# Nanobody mutations against a thioredoxin family protein

The target, a thioredoxin family protein: MNAQASPEPAAPAPTGARPPRLAGLEQPGLVFFFDPASGRCRRVEGFLAQVLQRRRNHRTFKLYRVDRDARPELAQRFGIEAVPALAVLEGKQVRARLEEPRGCQDIERFLAPWLH

The starting nanobody, numbered sequentially: EVQLVESGGGVVQPGGSLRLSCAASGFTFSSSWMYWYRQAAGIERELIASINPDGKGVYVKSVKGRFTISRDNSENTMYLQMNSLRAEDTGLYYCAKLVNEDYIILMLPQEGLYYWGQGTLVTVSS

Predicted starting complex, target first:
Amino acid sequence: MNAQASPEPAAPAPTGARPPRLAGLEQPGLVFFFDPASGRCRRVEGFLAQVLQRRRNHRTFKLYRVDRDARPELAQRFGIEAVPALAVLEGKQVRARLEEPRGCQDIERFLAPWLH
Amino acid sequence: EVQLVESGGGVVQPGGSLRLSCAASGFTFSSSWMYWYRQAAGIERELIASINPDGKGVYVKSVKGRFTISRDNSENTMYLQMNSLRAEDTGLYYCAKLVNEDYIILMLPQEGLYYWGQGTLVTVSS
């Protein structure tokens, strides 16, 4: 139960505990693109959870899950052609993309610039 | 002032066709990503299709192969050609644009900030 929802849709980015960045993310976003019918996507989601948990990085990113079939326009806008995929978002930009990671090592290497 | 005006809705029989238009003003249309959504009674608005500035369209599964999104940048107009219409396609059809093109986060599920038109009604009935 939050006391208030975000009151203004077009308002500047939230301030949080740090000085605000104008109209940007306060922490990096990590977007996981998936197909709910895909066992491979479920395995990669499990690998991602392991990577984030083992290094105490469960607060490193704001996490987003995107069903590629329900939101194909997001895949288009992020430049994602294959799932499973990960994308890192900082401020206004998609910083990096990884399509079809094969295991935890691929994910760790990809996320290394942001991981503890 | 951003304005989006949909037109072309009407009543058609199953299997019929309609062409929707979205006239846009108040922003640089040729560099903007544009979207079609629809809303059936009692259901949240759902994405139908999007089109990038270069004219490449993407579609949700339920309309892929039946609907074609297109744009004419010289006329600041987006279109939706709807073929093989079904009763399930009945609803209000909205064109939309992201409030700020620089902030792709505004597309993400919990963020969703778009300008909307008023909608055009499509009714598919026998």

Every structure and effect on binding described here was predicted by computer, not measured.

## Leu98Trp

Leu98Trp, in the nanobody's CDR3 loop, gave a predicted loss against the starting design. Leucine had only grazed target Arg77. With tryptophan the complex could not be modelled reliably, so the contacts offered no explanation.

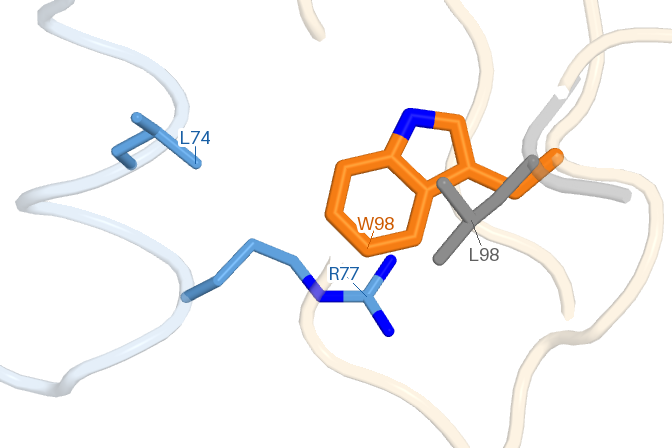
Leu98Trp near target Leu74 and Arg77, with the old side chain gray, the new one orange and target residues blue. Here and below, any dashes link polar atoms that lie close in one sampled model; some don't hold up in repeat predictions, and the text doesn't count them.

## Asp102Pro

Asp102Pro also brought a predicted loss. The CDR3 aspartate had rested against target Lys92, while the mutant's placement was uncertain. Proline may have restricted the loop's shape.

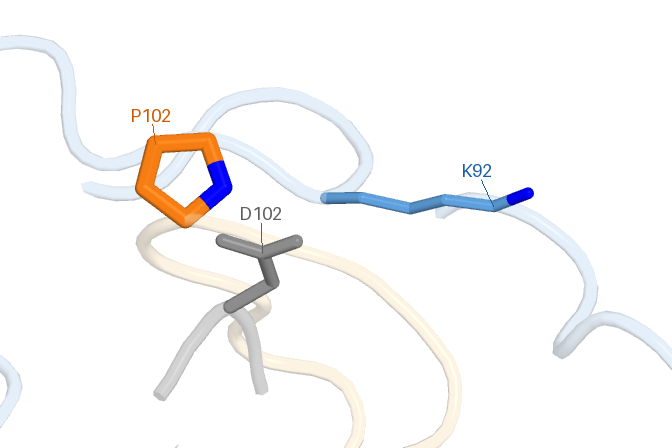
Asp102Pro beside target Lys92.

## Tyr103Asp

Tyr103Asp produced a large predicted gain and became the running best. Both side chains lay against target Lys92, but a negative charge probably suited that lysine better. The nanobody also shifted, bringing its Met107 onto target Phe78 and its Trp33 onto target Glu73.

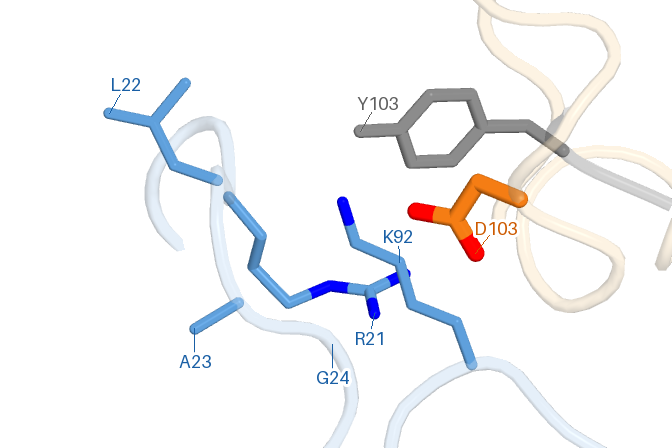
Tyr103Asp with target Arg21, Leu22 and Lys92.

## Ile105Phe + Met107Gly + Gln110Asp

Together, these CDR3 mutations left predicted binding about level and were not kept. Phe105 still touched target Leu25 but exchanged Leu89 for Arg21. Gly107 retained the backbone hydrogen bond to target Arg71 while giving up methionine's packing against Leu74, Arg77 and Phe78, and Asp110 left target Tyr64. New contacts, including nanobody Pro109 against target Val66, may have compensated.

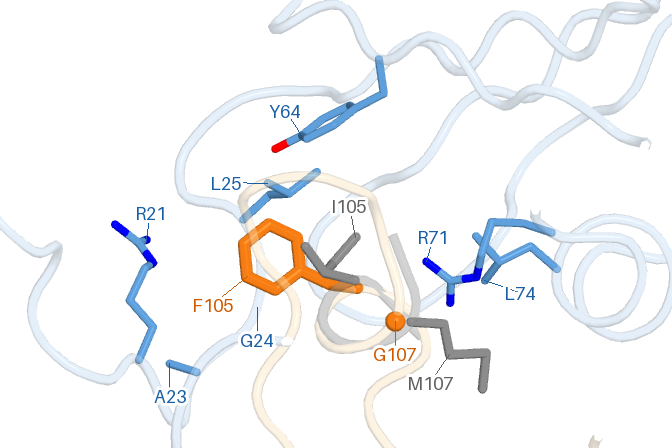
Ile105Phe + Met107Gly with target Arg21, Leu25, Arg71 and Leu74.

## Tyr59Phe + Gln110Tyr + Glu111Leu

This combination caused a large predicted loss. Position 59, in CDR2, only brushed target Pro72 either way. In CDR3, both new residues lost touch with target Tyr64, and Leu111 could not keep glutamate's salt bridge to target Arg21. Nanobody Lys61 also parted from target Asp69. The missing polar bonds were a plausible cause, though no mutation was isolated.

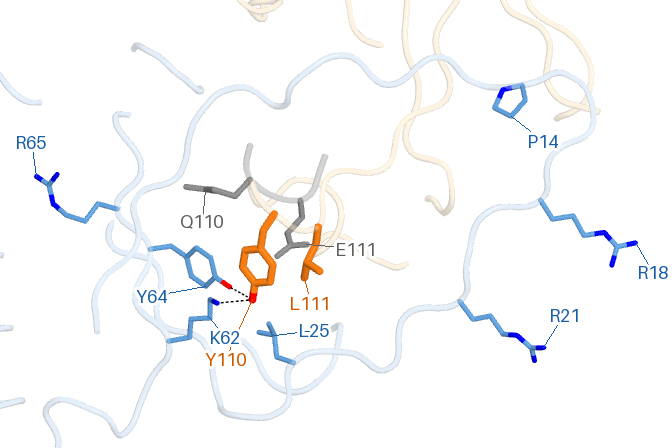
Gln110Tyr + Glu111Leu with target Arg21, Lys62 and Tyr64.

## Trp33Asp

In CDR1, Trp33Asp led to a predicted loss. Tryptophan had covered target Glu73 and Arg77. Aspartate formed a salt bridge with Arg77, but nanobody Glu101 lost its own, and nanobody Tyr35 lost its hydrogen bond to that arginine. A charge pair was apparently a poor substitute for a broad ring.

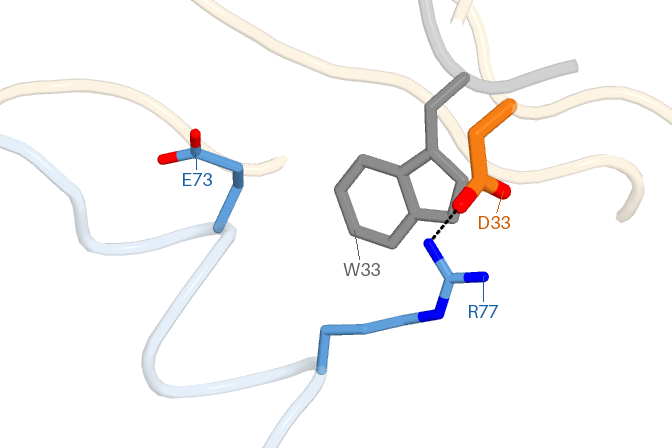
Trp33Asp beside target Glu73 and Arg77.

## Leu108Asn

A predicted loss followed Leu108Asn. The CDR3 leucine had nestled among target Val31, Tyr64 and Phe78. Asparagine found no lasting partner and the nanobody docked differently, suggesting that this patch needed a hydrophobic anchor.

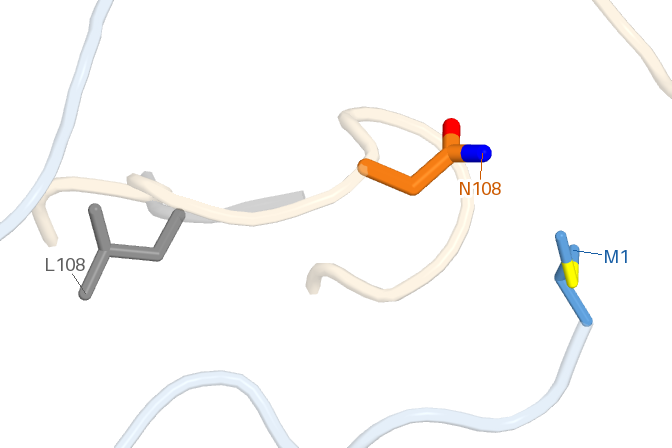
Leu108Asn near target Met1, with the old binder overlaid on the new pose.

## Ile105Val

Ile105Val delivered a predicted gain and joined Tyr103Asp in the running best. The shorter side chain stayed on target Leu25 and traded Leu89 for Lys92. Nearby, nanobody Asp102 gained a backbone hydrogen bond to target Gln93, and nanobody Ile104 reached target Val94. The trim may have let CDR3 settle against this stretch.

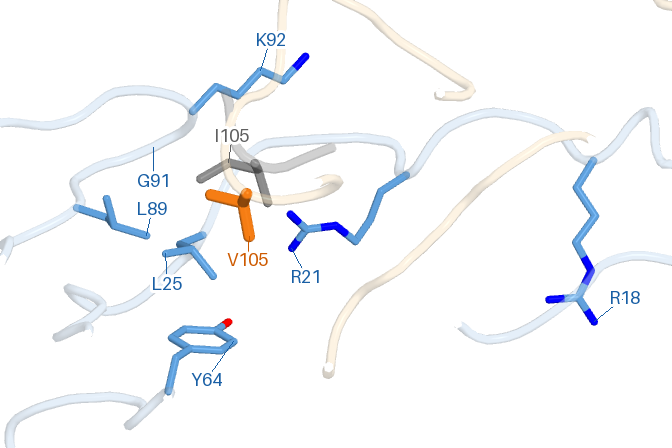
Ile105Val with target Leu25, Leu89 and Lys92.

## Gln110Asp

On its own, Gln110Asp registered a predicted loss. Glutamine had leaned on target Tyr64 and hydrogen-bonded to the backbone of Arg65. Aspartate held neither, perhaps because it is shorter and lacks the amide's hydrogen bond donor.

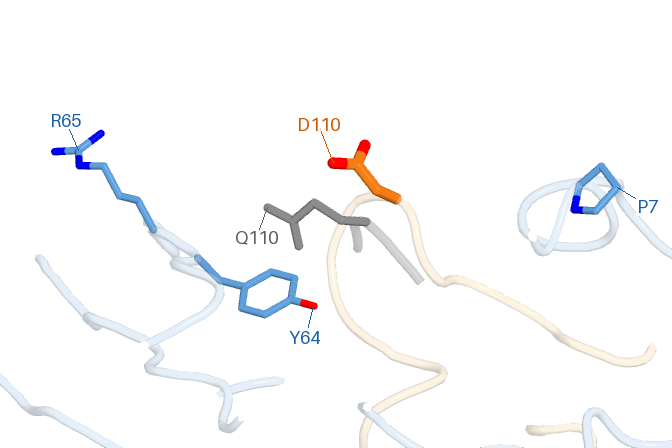
Gln110Asp with target Tyr64 and Arg65.

## Ile104Leu + Gln110Asn + Glu111Arg

The result of these CDR3 mutations was a predicted loss. Leu104 kept target Phe78 and the backbone bond to Lys92, but turned from Gln93 and Val94 toward Arg77. Asn110 made no consistent contact. Arg111 swapped glutamate's bonds with target Lys62 and Tyr64 for one to the Ala23 backbone. Releasing Tyr64 may have contributed.

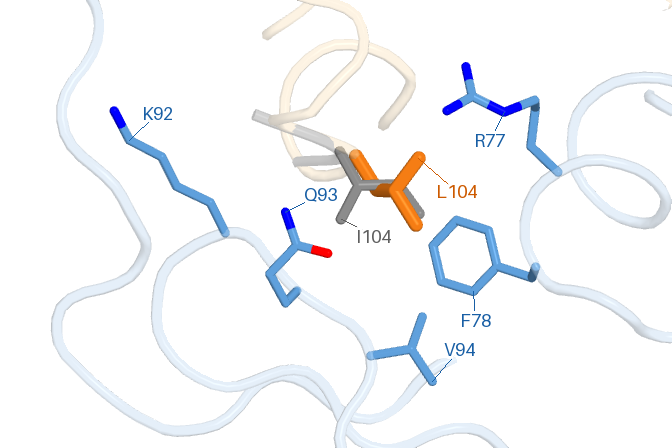
Ile104Leu, from the combined mutant, with target Arg77, Phe78 and Lys92.

## Ile104Leu

Ile104Leu alone made little predicted difference, so the running best stood. Leucine again sat against target Arg77 and Phe78 with the backbone bond to Lys92 intact. This pointed to nanobody position 110, 111 or both as the source of the previous loss.

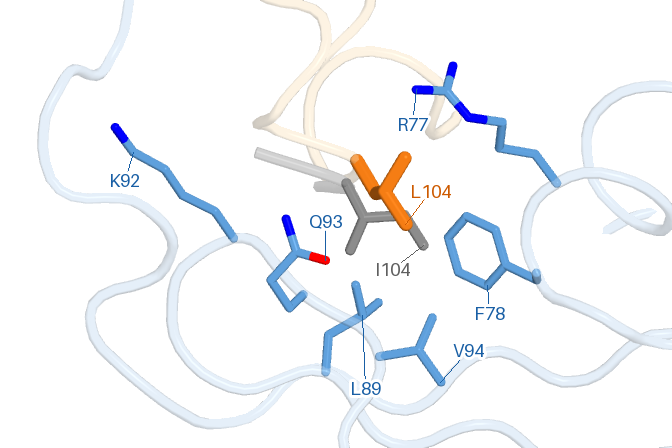
Ile104Leu with target Arg77, Phe78, Lys92 and Val94.

## Asp103Leu + Leu108Arg + Pro109Leu

A large predicted loss came with this set, and the nanobody adopted another pose. Leu103 lay against target Arg77 and Phe78, whereas aspartate had paired with Arg21 and touched Lys92. Arg108 had no stable contact, and position 109 remained peripheral. Removing a charge from basic surroundings while adding one at a hydrophobic patch probably suited neither site.

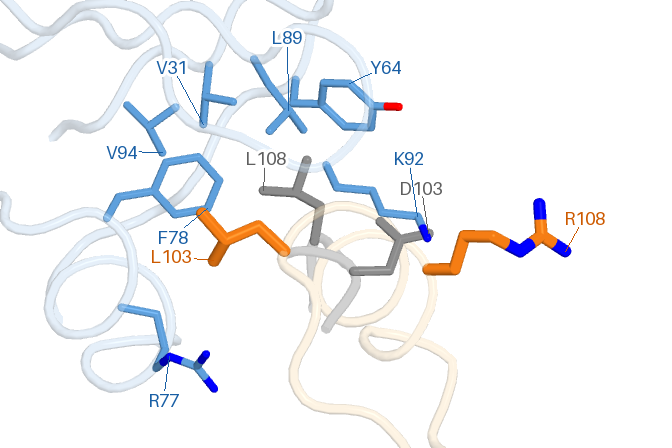
Asp103Leu + Leu108Arg with target Val31, Tyr64, Arg77, Phe78 and Lys92.

## Ile104Leu + Pro109Leu + Glu111Arg

These mutations yielded a predicted gain, and all entered the running best. Leu109 packed against target Tyr64, where proline had only skimmed the surface. Leu104 met target Arg77 and Phe78, while Arg111 gave up the bonds to target Lys62 and Tyr64. In CDR2, Ser50 and the Lys56 backbone gained hydrogen bonds to target Gln76. Leu109's added hydrophobic contact was a plausible contributor, but it was never tested alone.

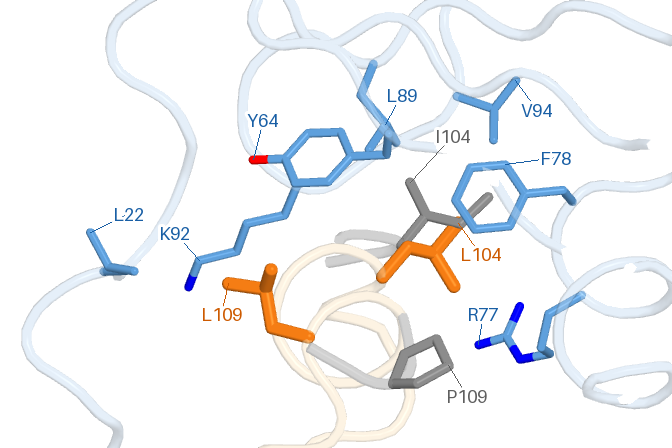
Ile104Leu + Pro109Leu with target Tyr64, Arg77 and Phe78.

## Glu101Arg

Glu101Arg resulted in a large predicted loss. The CDR3 glutamate had made a backbone hydrogen bond to target Arg77, which arginine scarcely reached, possibly because like charges repel. The loop's backbone bonds to target Lys92 and Gln93 disappeared too.

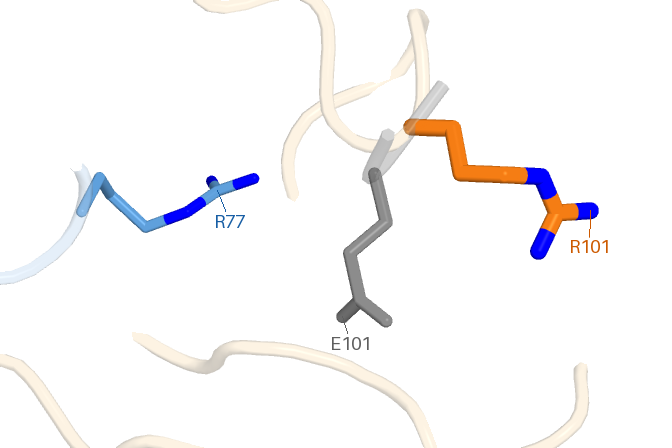
Glu101Arg beside target Arg77.

## Trp33Tyr + Leu104Ile + Val105Pro

Here, too, the predicted loss was large. Tyr33 preserved tryptophan's contacts with target Gln76 and Arg77. Ile104 kept target Phe78 but lost Arg77 and the backbone bond to Lys92, and Pro105 moved from target Leu25 to Leu89 and Lys92. Nanobody Asp103 also lost its salt bridge to that lysine. Proline may have distorted CDR3, although its effect was not separated from the others.

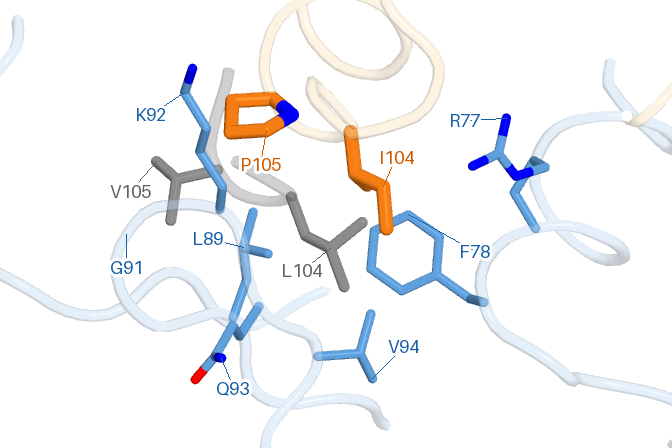
Leu104Ile + Val105Pro with target Phe78, Leu89 and Lys92.

## Trp33Tyr + Asp102Trp + Leu108Tyr

These aromatic mutations added up to a predicted loss. Tyr33 stayed on target Gln76 and Arg77, and Trp102 kept the backbone bond to target Gln93. Tyr108 exchanged target Val31 for Val66 and added hydrogen bonds to Arg65 and Arg71, while nanobody Leu109 came off target Tyr64. The contacts did not clearly explain the loss.

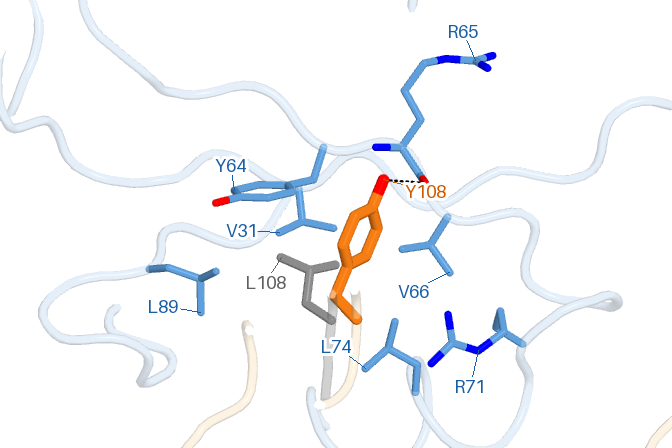
Leu108Tyr with target Val31, Tyr64, Arg65, Val66 and Arg71.

## Tyr103Asp + Ile104Leu + Ile105Val + Pro109Leu + Glu111Arg

The best design overall carried these mutations, all in CDR3, and showed a large predicted gain over the start.

Its sequence: EVQLVESGGGVVQPGGSLRLSCAASGFTFSSSWMYWYRQAAGIERELIASINPDGKGVYVKSVKGRFTISRDNSENTMYLQMNSLRAEDTGLYYCAKLVNEDDLVLMLLQRGLYYWGQGTLVTVSS

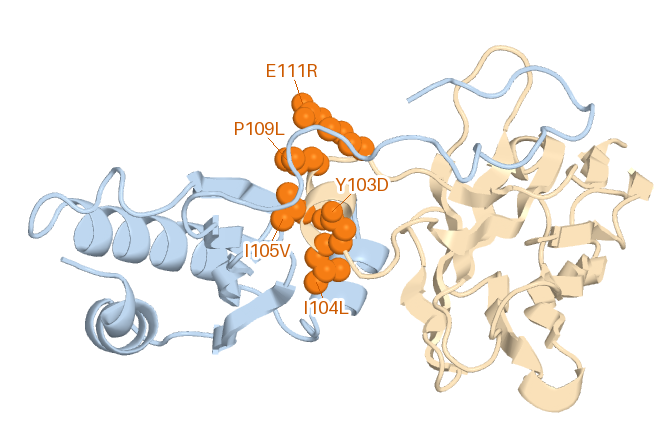
The final complex, with the target pale blue, the nanobody pale orange and the mutated side chains as orange spheres.

## What this target wants from a binder

The predictions favored a CDR3 with an acidic stretch followed by aliphatic side chains. Nanobody Asp103 paired with target Lys92, flanked by backbone hydrogen bonds from positions 101, 102 and 104 to target Arg77, Gln93 and Lys92. Position 104 accepted leucine or isoleucine against target Phe78, and valine outperformed isoleucine at 105, beside target Leu25. Nanobody Leu108 covered target Val31, Tyr64 and Leu74, with Leu109 joining it on that tyrosine.

Glutamine was preferred to aspartate at nanobody position 110, as was tryptophan at 33. That ring, together with CDR2 and framework residues, lay along the target helix bearing Glu73, Gln76 and Arg77.

The predictions argued against arginine at nanobody position 101, a small polar residue at 108, tryptophan at 98 and proline at 102. Arginine or tyrosine at 108 and proline at 105 also looked worth avoiding, though they appeared only alongside other mutations.